The target is a KIB1-4 beta-propeller domain-containing protein from the Brassicaceae, and the sequence here may be just one domain of it. The site is mostly loops, with a few strand residues, and mixes hydrophobic side chains with charged ones, many of them acidic.

Target sequence: MQRSTTLESAKAMHSTLIQRPKTGSPLLMLSSEKDGCRCNSVYNPEDGRVYEPKSDFSGYRFLGSSGKWFLVVDSRMKLYIIDVFSEKRIELPPLESFKGSLFKILRDGEENVKHMQMADNDPFRDEFPHAAEDLRGRLWVEDKNGNYVVVWQFEKNQFLGFCRTGDDHYREIPTQLEVQRELRGLYDMVLKGYNLYVFATREFIRHLDLSGQDEDGFKDVSEKHRLPMWMPRLTMKERC

Starting binder, a 112-residue nanobody: EVQLVESGGGLVQAGGSLRLSCVASGITIKNRAMAWYRQPPGNERDWVATIAKYRTMYADSVKGRFTVSRDNAKNTLYLQMNSLEPEDTATYYCWDFWDEIWGQGTLVTVSS

This is the structural model for those sequences.
Amino acid sequence: MQRSTTLESAKAMHSTLIQRPKTGSPLLMLSSEKDGCRCNSVYNPEDGRVYEPKSDFSGYRFLGSSGKWFLVVDSRMKLYIIDVFSEKRIELPPLESFKGSLFKILRDGEENVKHMQMADNDPFRDEFPHAAEDLRGRLWVEDKNGNYVVVWQFEKNQFLGFCRTGDDHYREIPTQLEVQRELRGLYDMVLKGYNLYVFATREFIRHLDLSGQDEDGFKDVSEKHRLPMWMPRLTMKERC
Amino acid sequence: EVQLVESGGGLVQAGGSLRLSCVASGITIKNRAMAWYRQPPGNERDWVATIAKYRTMYADSVKGRFTVSRDNAKNTLYLQMNSLEPEDTATYYCWDFWDEIWGQGTLVTVSS
């Protein structure tokens, strides 16, 4: 698969749609605010039609999609995978189940979370509150069997969390000091199947295989897939 | 049921060495952030050292003299203390970042 073409396609698909299940066509969720109320419609680019879901999903923030499925977060910072047409809902592990080396996530009342991280000089008092609008995510769901991969981050790029079908907790993918210097950072990412491509700097892409069976759950395979030197300029100025 | 048990404390002459151990049960310490703290007599508990998955960190007062390490097979955290000074006299505690569990402590006394 051509990386530059795939990246442009991924960025062009950041809008979301929902359709009745067909051969993997993406749906776009169109969000609008009318008279102080958020309204969600679904655009199907294959038939050019806009659909309205039967149920009220205004209590969710939509993070990403895979075919007919959407990754969402509710007002209590709980994550789900939903199909807005069939109304099937898969409850994902709570964010506080995240087990990071330098980070942990705690509930902050019933509606928010915070993360604690180690400080260089006293590792235990840096707390960062988060609400639903800070959360970012990617979703992949396998058409034939419904297996899935979820990746999420808070806006500050210090770590990623991920899980797969059947997990009862999130595993950490580090992005900073625990990563080779040239591969540090998180600029953008693309999830395709079990493959996560992290645009760490303007010059390098990390390639992670999220199908790992060990405690980490992923394997960094970047050395096999380094970009040619002429491709660093394909990364936009990340301003979009 | 999570339990941290320190041992290896005792009386040692200035300039001497000790190795403290902290055996964990009910949790697996591999890849966790674990730390050592100490409480000098009549004072507050001070941070000493931390070990995480890929890094270690030390308070300035112990850098170059103390080394934190772990043996994942034994589920045990260590603190190797060299060039001990009377100011190092304290009860030493291990601590688990994830569950915020403290051990009961082991006393180190450094005599002049």

Numbering runs sequentially along each chain and follows no antibody scheme. Every structure and outcome here is computed, and none has been checked by experiment. Each design is built on the best one so far, the baseline, and swaps are always in the binder.

The first design is Y54T+W98Y. Tyr54, in CDR2, rests against target Glu178, while Trp98, in CDR3, lies along target Phe98, Lys99 and Gly100 and makes backbone-mediated hydrogen bonds with Gly100 and Lys104. Computed binding goes down. The variant has no reliable placement on the target, so there are no new contacts to read, and the loss cannot be assigned to either swap.

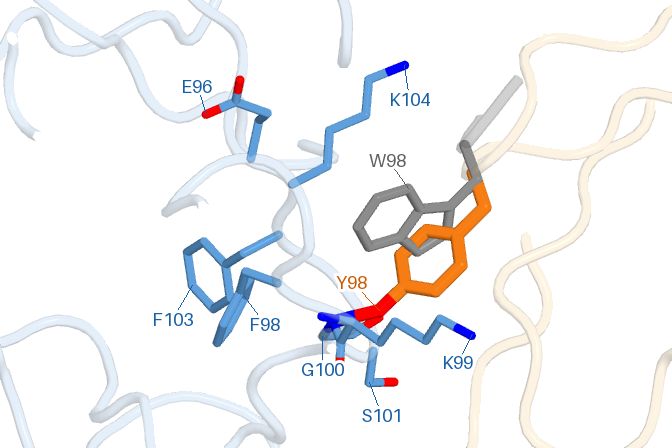
W98Y beside target Glu96, Phe98 to Ser101, Phe103 and Lys104, with the old side chain gray, the new one orange and target residues blue. The close-ups each come from a single predicted structure, whose polar contacts are dashed; the text goes by what most predictions agree on, which may be fewer bonds.

R55W+F97Y also changes both loops. Arg55, in CDR2, forms a salt bridge with target Asp120. Phe97, in CDR3, sits among target Leu102, Phe103, Lys104, Met116 and Phe124, with a backbone hydrogen bond to Lys104. The pair comes out far behind in the prediction, with no dependable binding mode. Losing a charge pair could be responsible, as could putting a hydroxyl into largely nonpolar surroundings.

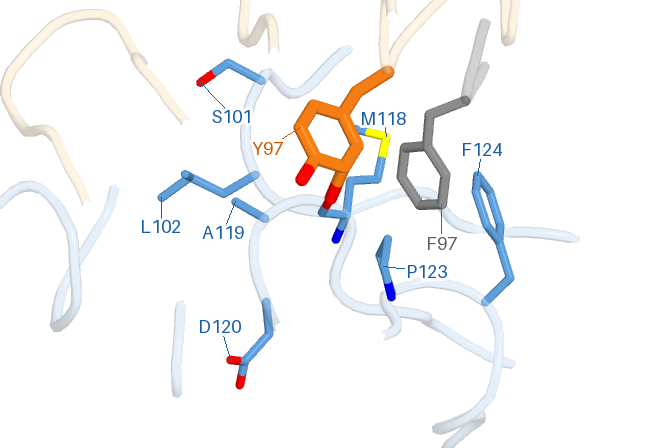
F97Y with target Ser101, Leu102, Met118 to Asp120, Pro123 and Phe124.

Y54G removes the CDR2 side chain that leans on target Glu178. This is predicted to be damaging, and the docking becomes uncertain. Glycine offers no side chain to pack and gives the loop more freedom, either of which may account for the drop.

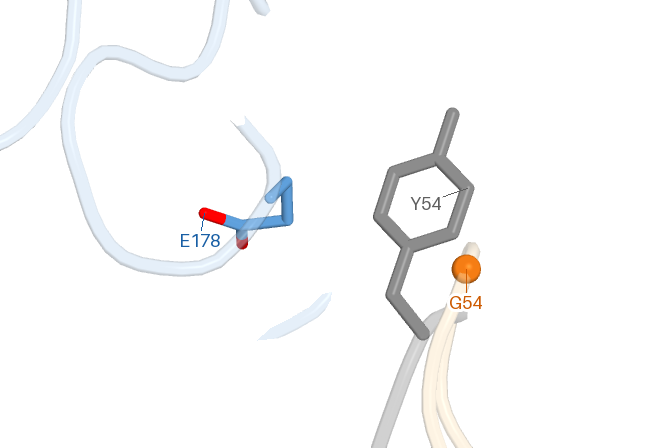
Y54G next to target Glu178.

F97D puts a carboxylate in place of the ring that contacts target Leu102, Phe103, Lys104, Met116 and Phe124. Computed binding falls steeply, and no trustworthy complex emerges. The likely reason is that a small, charged group cannot replace the hydrophobic packing and is costly to strip of water, even with target Lys104 nearby.

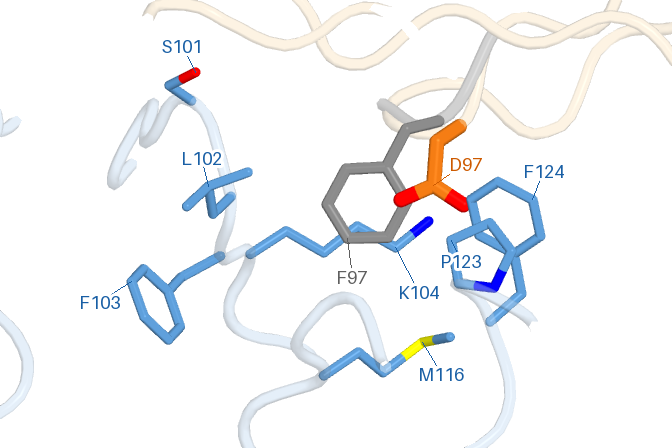
F97D laid onto the baseline pose, among target Ser101 to Lys104, Met116, Pro123 and Phe124.

With Y54D, an acid replaces the tyrosine lying against target Glu178. The design comes out behind in the prediction. Its contacts cannot be read with confidence, but aspartate would give up the ring's surface and bring a negative charge close to another.

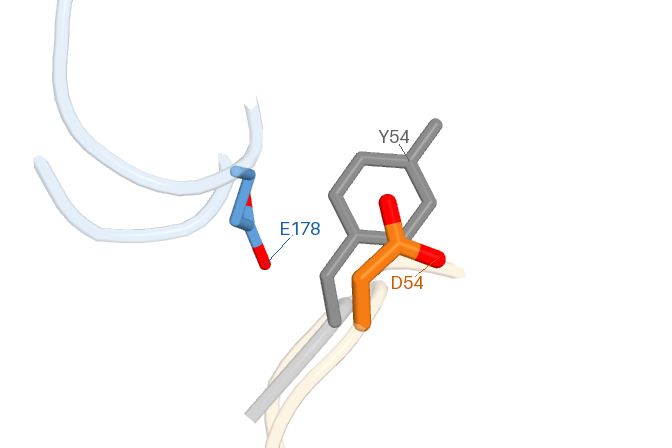
Y54D and target Glu178.

F97D+W98N exchanges both neighboring CDR3 aromatics, which together cover much of the target stretch from Phe98 to Lys104 as well as Met116 and Phe124. The combination is predicted to be severely damaging and leaves the nanobody without a settled position. F97D alone already causes a large loss, so this says little about asparagine at binder position 98.

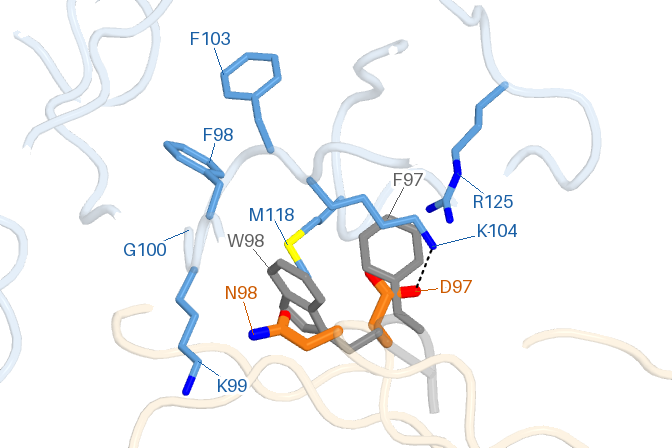
F97D+W98N with target Phe98 to Gly100, Phe103, Lys104, Met118 and Arg125.

Y54L trades the ring beside target Glu178 for a branched aliphatic chain. The swap is predicted to be tolerated, with essentially no change, and the starting sequence remains the baseline. Leu54 still lies against Glu178 and makes a backbone hydrogen bond to it. Elsewhere, binder Asn31 gains a hydrogen bond to target Asp216, and the main chains of binder Ala33 and target Ser101 pair up. Set beside glycine and aspartate, leucine suggests that position 54 needs nonpolar bulk but not necessarily a ring.

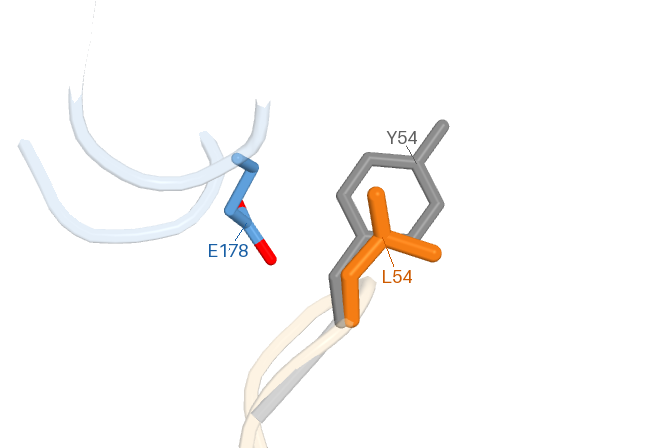
Y54L alongside target Glu178.

Y54G+F97W removes the side chain on target Glu178 and enlarges the ring facing target Leu102, Phe103 and their neighbors. Computed binding drops, and the modelled arrangement is unreliable. The loss is broadly like that of Y54G alone, which hints that tryptophan at 97 is less disruptive than aspartate, though the pair does not isolate its effect.

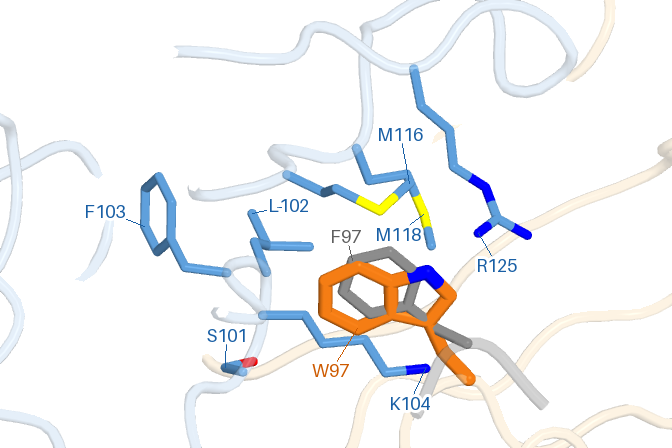
F97W among target Ser101 to Lys104, Met116, Met118 and Arg125.

A52W places an indole in CDR2 where a methyl group touches target Leu102. It comes out far behind in the prediction, without a credible docked structure. Since so short a side chain already reaches the target, there is probably no room for tryptophan.

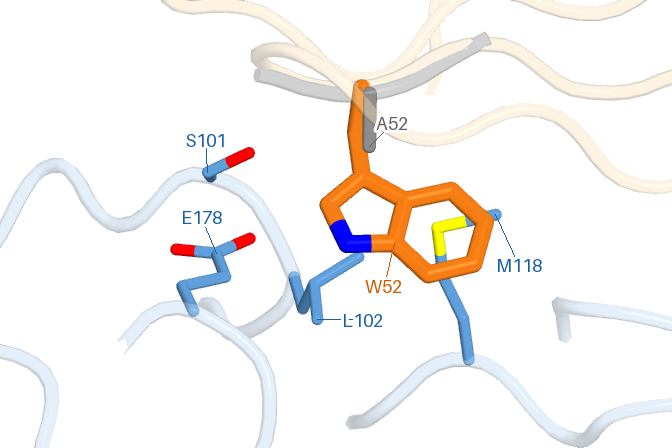
A52W superimposed on the baseline pose, with target Ser101, Leu102, Met118 and Glu178.

R32G takes away a CDR1 arginine that has no consistent contact with the target. Computed binding goes up, and R32G joins the baseline. Gly32 only grazes target Gly100 and Ser101, but its neighbor Ala33 gains a main-chain hydrogen bond with that serine. Binder Phe97 now also reaches target Arg125, which forms a salt bridge with binder Glu100. The benefit looks indirect: less bulk or a more pliable backbone may let the nanobody seat more closely.

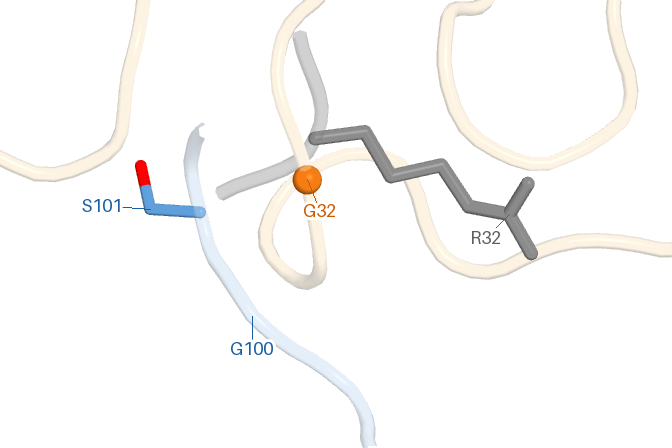
R32G near target Gly100 and Ser101.

A33F+F97V enlarges the CDR1 alanine bonded through its backbone to target Ser101, and shrinks the CDR3 residue that contacts target Leu102 to Lys104, Met118 and Arg125. Together they are predicted to be highly damaging, and no clear binding mode remains. Phenylalanine may crowd the backbone pairing and valine may be too short to cover the hydrophobic patch, but the two effects cannot be separated.

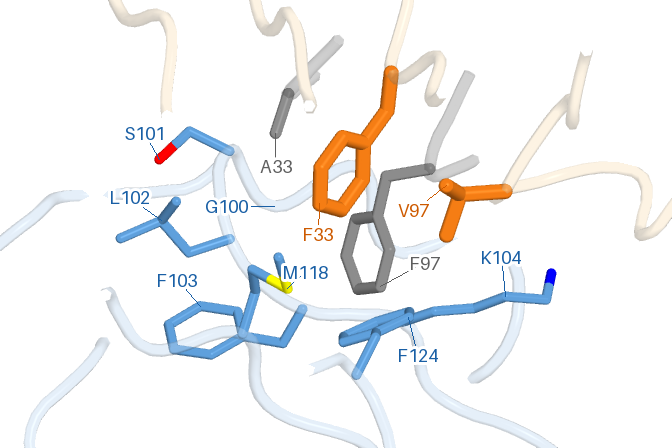
A33F+F97V with target Gly100 to Lys104, Met118 and Phe124.

Y54W replaces a tyrosine that, in the current baseline, rests on target Glu178, makes a backbone hydrogen bond to it and also hydrogen bonds to target Asp216. Computed binding holds about level, so the swap is not kept. The indole spreads across target Ser101, Glu172, Pro174 and Glu178, while binder Lys53 loses its backbone hydrogen bond to Glu178. The added packing and the lost bonding may roughly cancel.

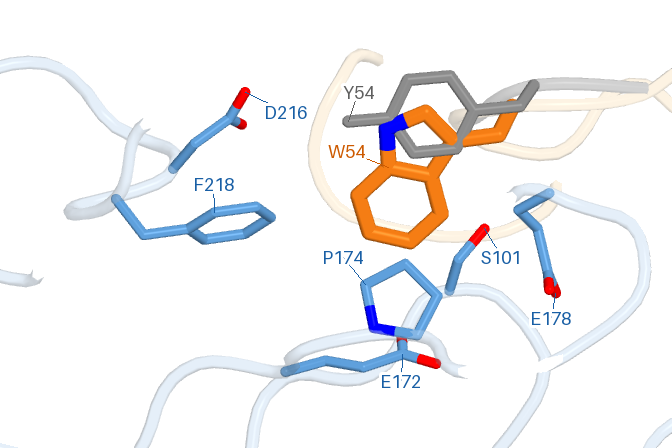
Y54W with target Ser101, Glu172, Pro174, Glu178, Asp216 and Phe218.

In R55F+W98E, the outgoing arginine pairs with target Asp120 and touches Glu178. The outgoing tryptophan lies on target Phe98 and Lys99 and hydrogen bonds with Gly100 and Lys104. Computed binding goes down sharply, leaving the placement in doubt. The lost salt bridge is one candidate cause, and a new carboxylate facing the target's backbone carbonyls is another.

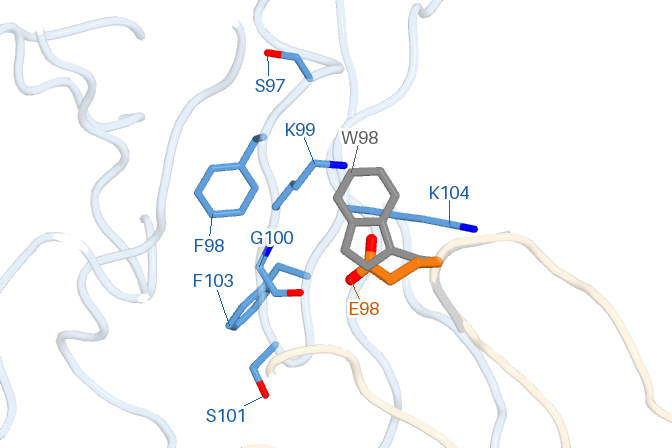
W98E laid onto the baseline pose, beside target Ser97 to Ser101, Phe103 and Lys104.

W98Q puts a neutral amide in place of that same tryptophan on target Phe98 and Lys99. The design comes out ahead in the prediction and becomes the baseline, now R32G+W98Q. Gln98 gives up the aromatic packing, keeps a hydrogen bond to the backbone of target Gly100 and adds one to that of Phe103. Glutamine can both donate and accept hydrogen bonds, which probably suits this exposed main chain better than a large ring does.

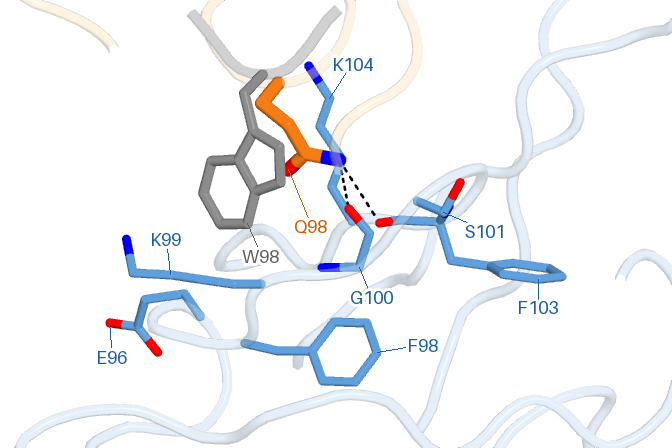
W98Q with target Glu96, Phe98 to Ser101, Phe103 and Lys104.

K53R+Y54W changes adjacent CDR2 residues. Lys53 has a salt bridge to target Asp216 and backbone hydrogen bonds to target Ser101 and Glu178, and Tyr54 sits against that glutamate. The pair is predicted to be advantageous, and both swaps are carried forward. Arg53 keeps those polar links and leans on target Glu215. Trp54 covers target Ser101, Glu172, Pro174, Glu178, Asp216 and Phe218, with a hydrogen bond to Asp216 and a backbone one to Glu178. Binder Ala52 also gains contact with target Glu178, and binder Phe97 with target Gln117.

Y54W alone made no difference on the earlier baseline, where position 53 lost its bond to target Glu178. Arginine may help preserve that bond beside the indole, but it is not tested alone and Gln98 is now present too, so the credit stays with the pair.

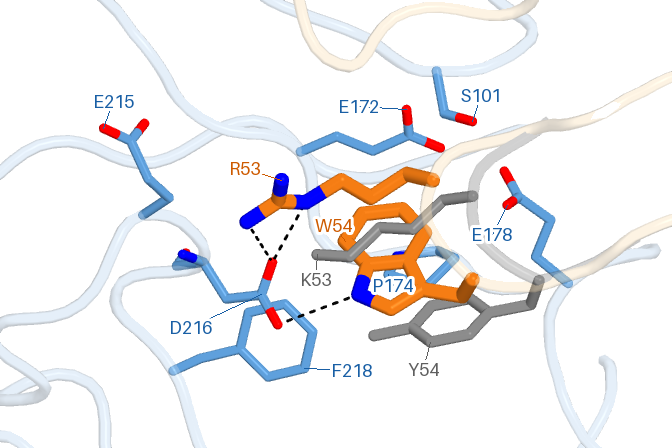
K53R+Y54W among target Ser101, Glu172, Pro174, Glu178, Glu215, Asp216 and Phe218.

N31Q lengthens a CDR1 amide that only brushes target Ser101 and Glu215. The prediction is about even, and the baseline stands. Gln31 makes similarly faint contact with target Lys99, Gly100 and Ser101, so it probably just exchanges one marginal interaction for another.

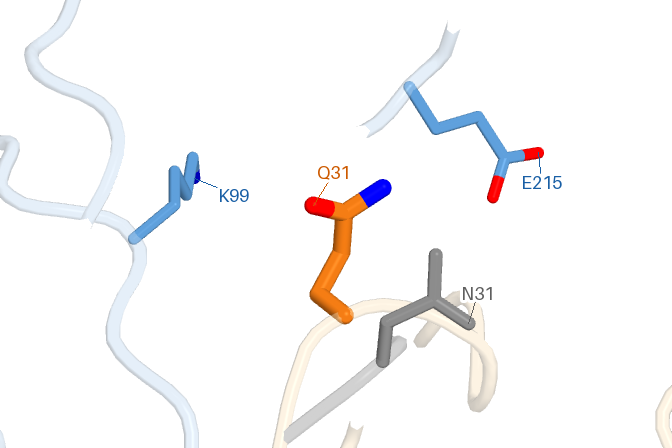
N31Q with target Lys99 and Glu215.

D99G removes a CDR3 acid that has no stable partner on the target. It is predicted to be tolerated without gain and is not adopted. The glycine finds no partner either, suggesting that this side chain matters little to the interface.

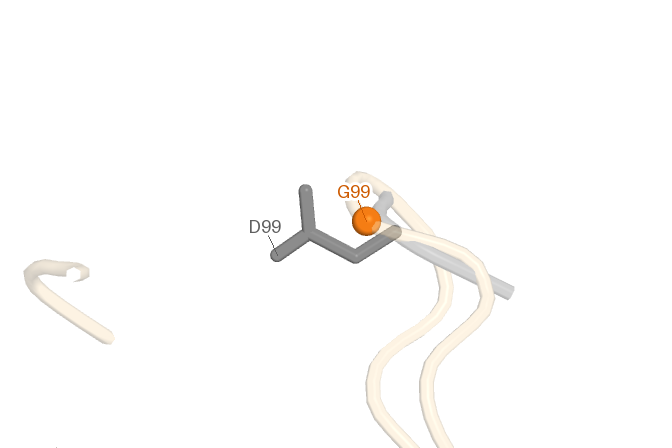
D99G, with no target residue close enough to draw.

The best design overall is R32G+K53R+Y54W+W98Q. It comes out far ahead of the starting nanobody in the prediction, with a confidently modelled interface.

Its sequence: EVQLVESGGGLVQAGGSLRLSCVASGITIKNGAMAWYRQPPGNERDWVATIARWRTMYADSVKGRFTVSRDNAKNTLYLQMNSLEPEDTATYYCWDFQDEIWGQGTLVTVSS

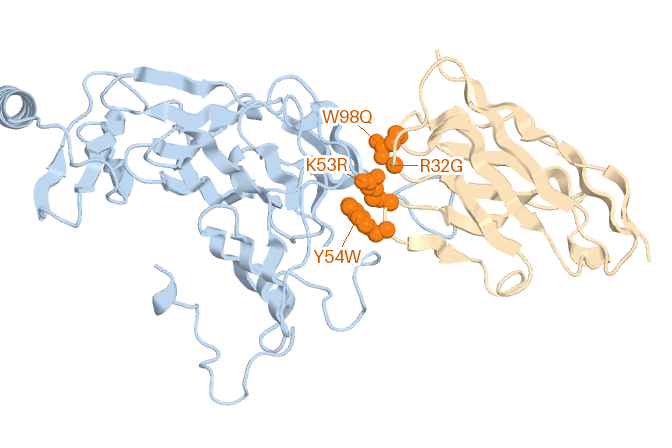
The whole final complex, with the target pale blue, the binder pale orange and the side chains that differ from the start as orange spheres.

Against this target, the predictions favor a hydrophobic anchor in CDR3 with polar support beside it. Binder Phe97 covers target Leu102 to Lys104, Met116 to Met118 and Arg125. Next to it, a neutral glutamine at 98 bonds to the target's backbone, and binder Glu100 pairs with target Lys104 and Arg125. Binder Tyr37, Trp47, Thr50, Trp95 and Trp102 add packing along the target loop from Met118 to Arg125, though no swap tests them.

In CDR2, the predictions favor a small residue at 52, a positive one at 53 facing target Asp216, and a bulky, largely nonpolar one at 54 against target Glu178, with Arg53 plus Trp54 the best combination tried. In CDR1, they favor glycine at 32, apparently helping the backbone of Ala33 meet target Ser101. The things to avoid are tryptophan at 52, glycine or aspartate at 54, and aspartate at 97. Aromatics at 33 or 55, tyrosine or valine at 97 and glutamate at 98 also deserve caution, although their large predicted losses come only from paired swaps.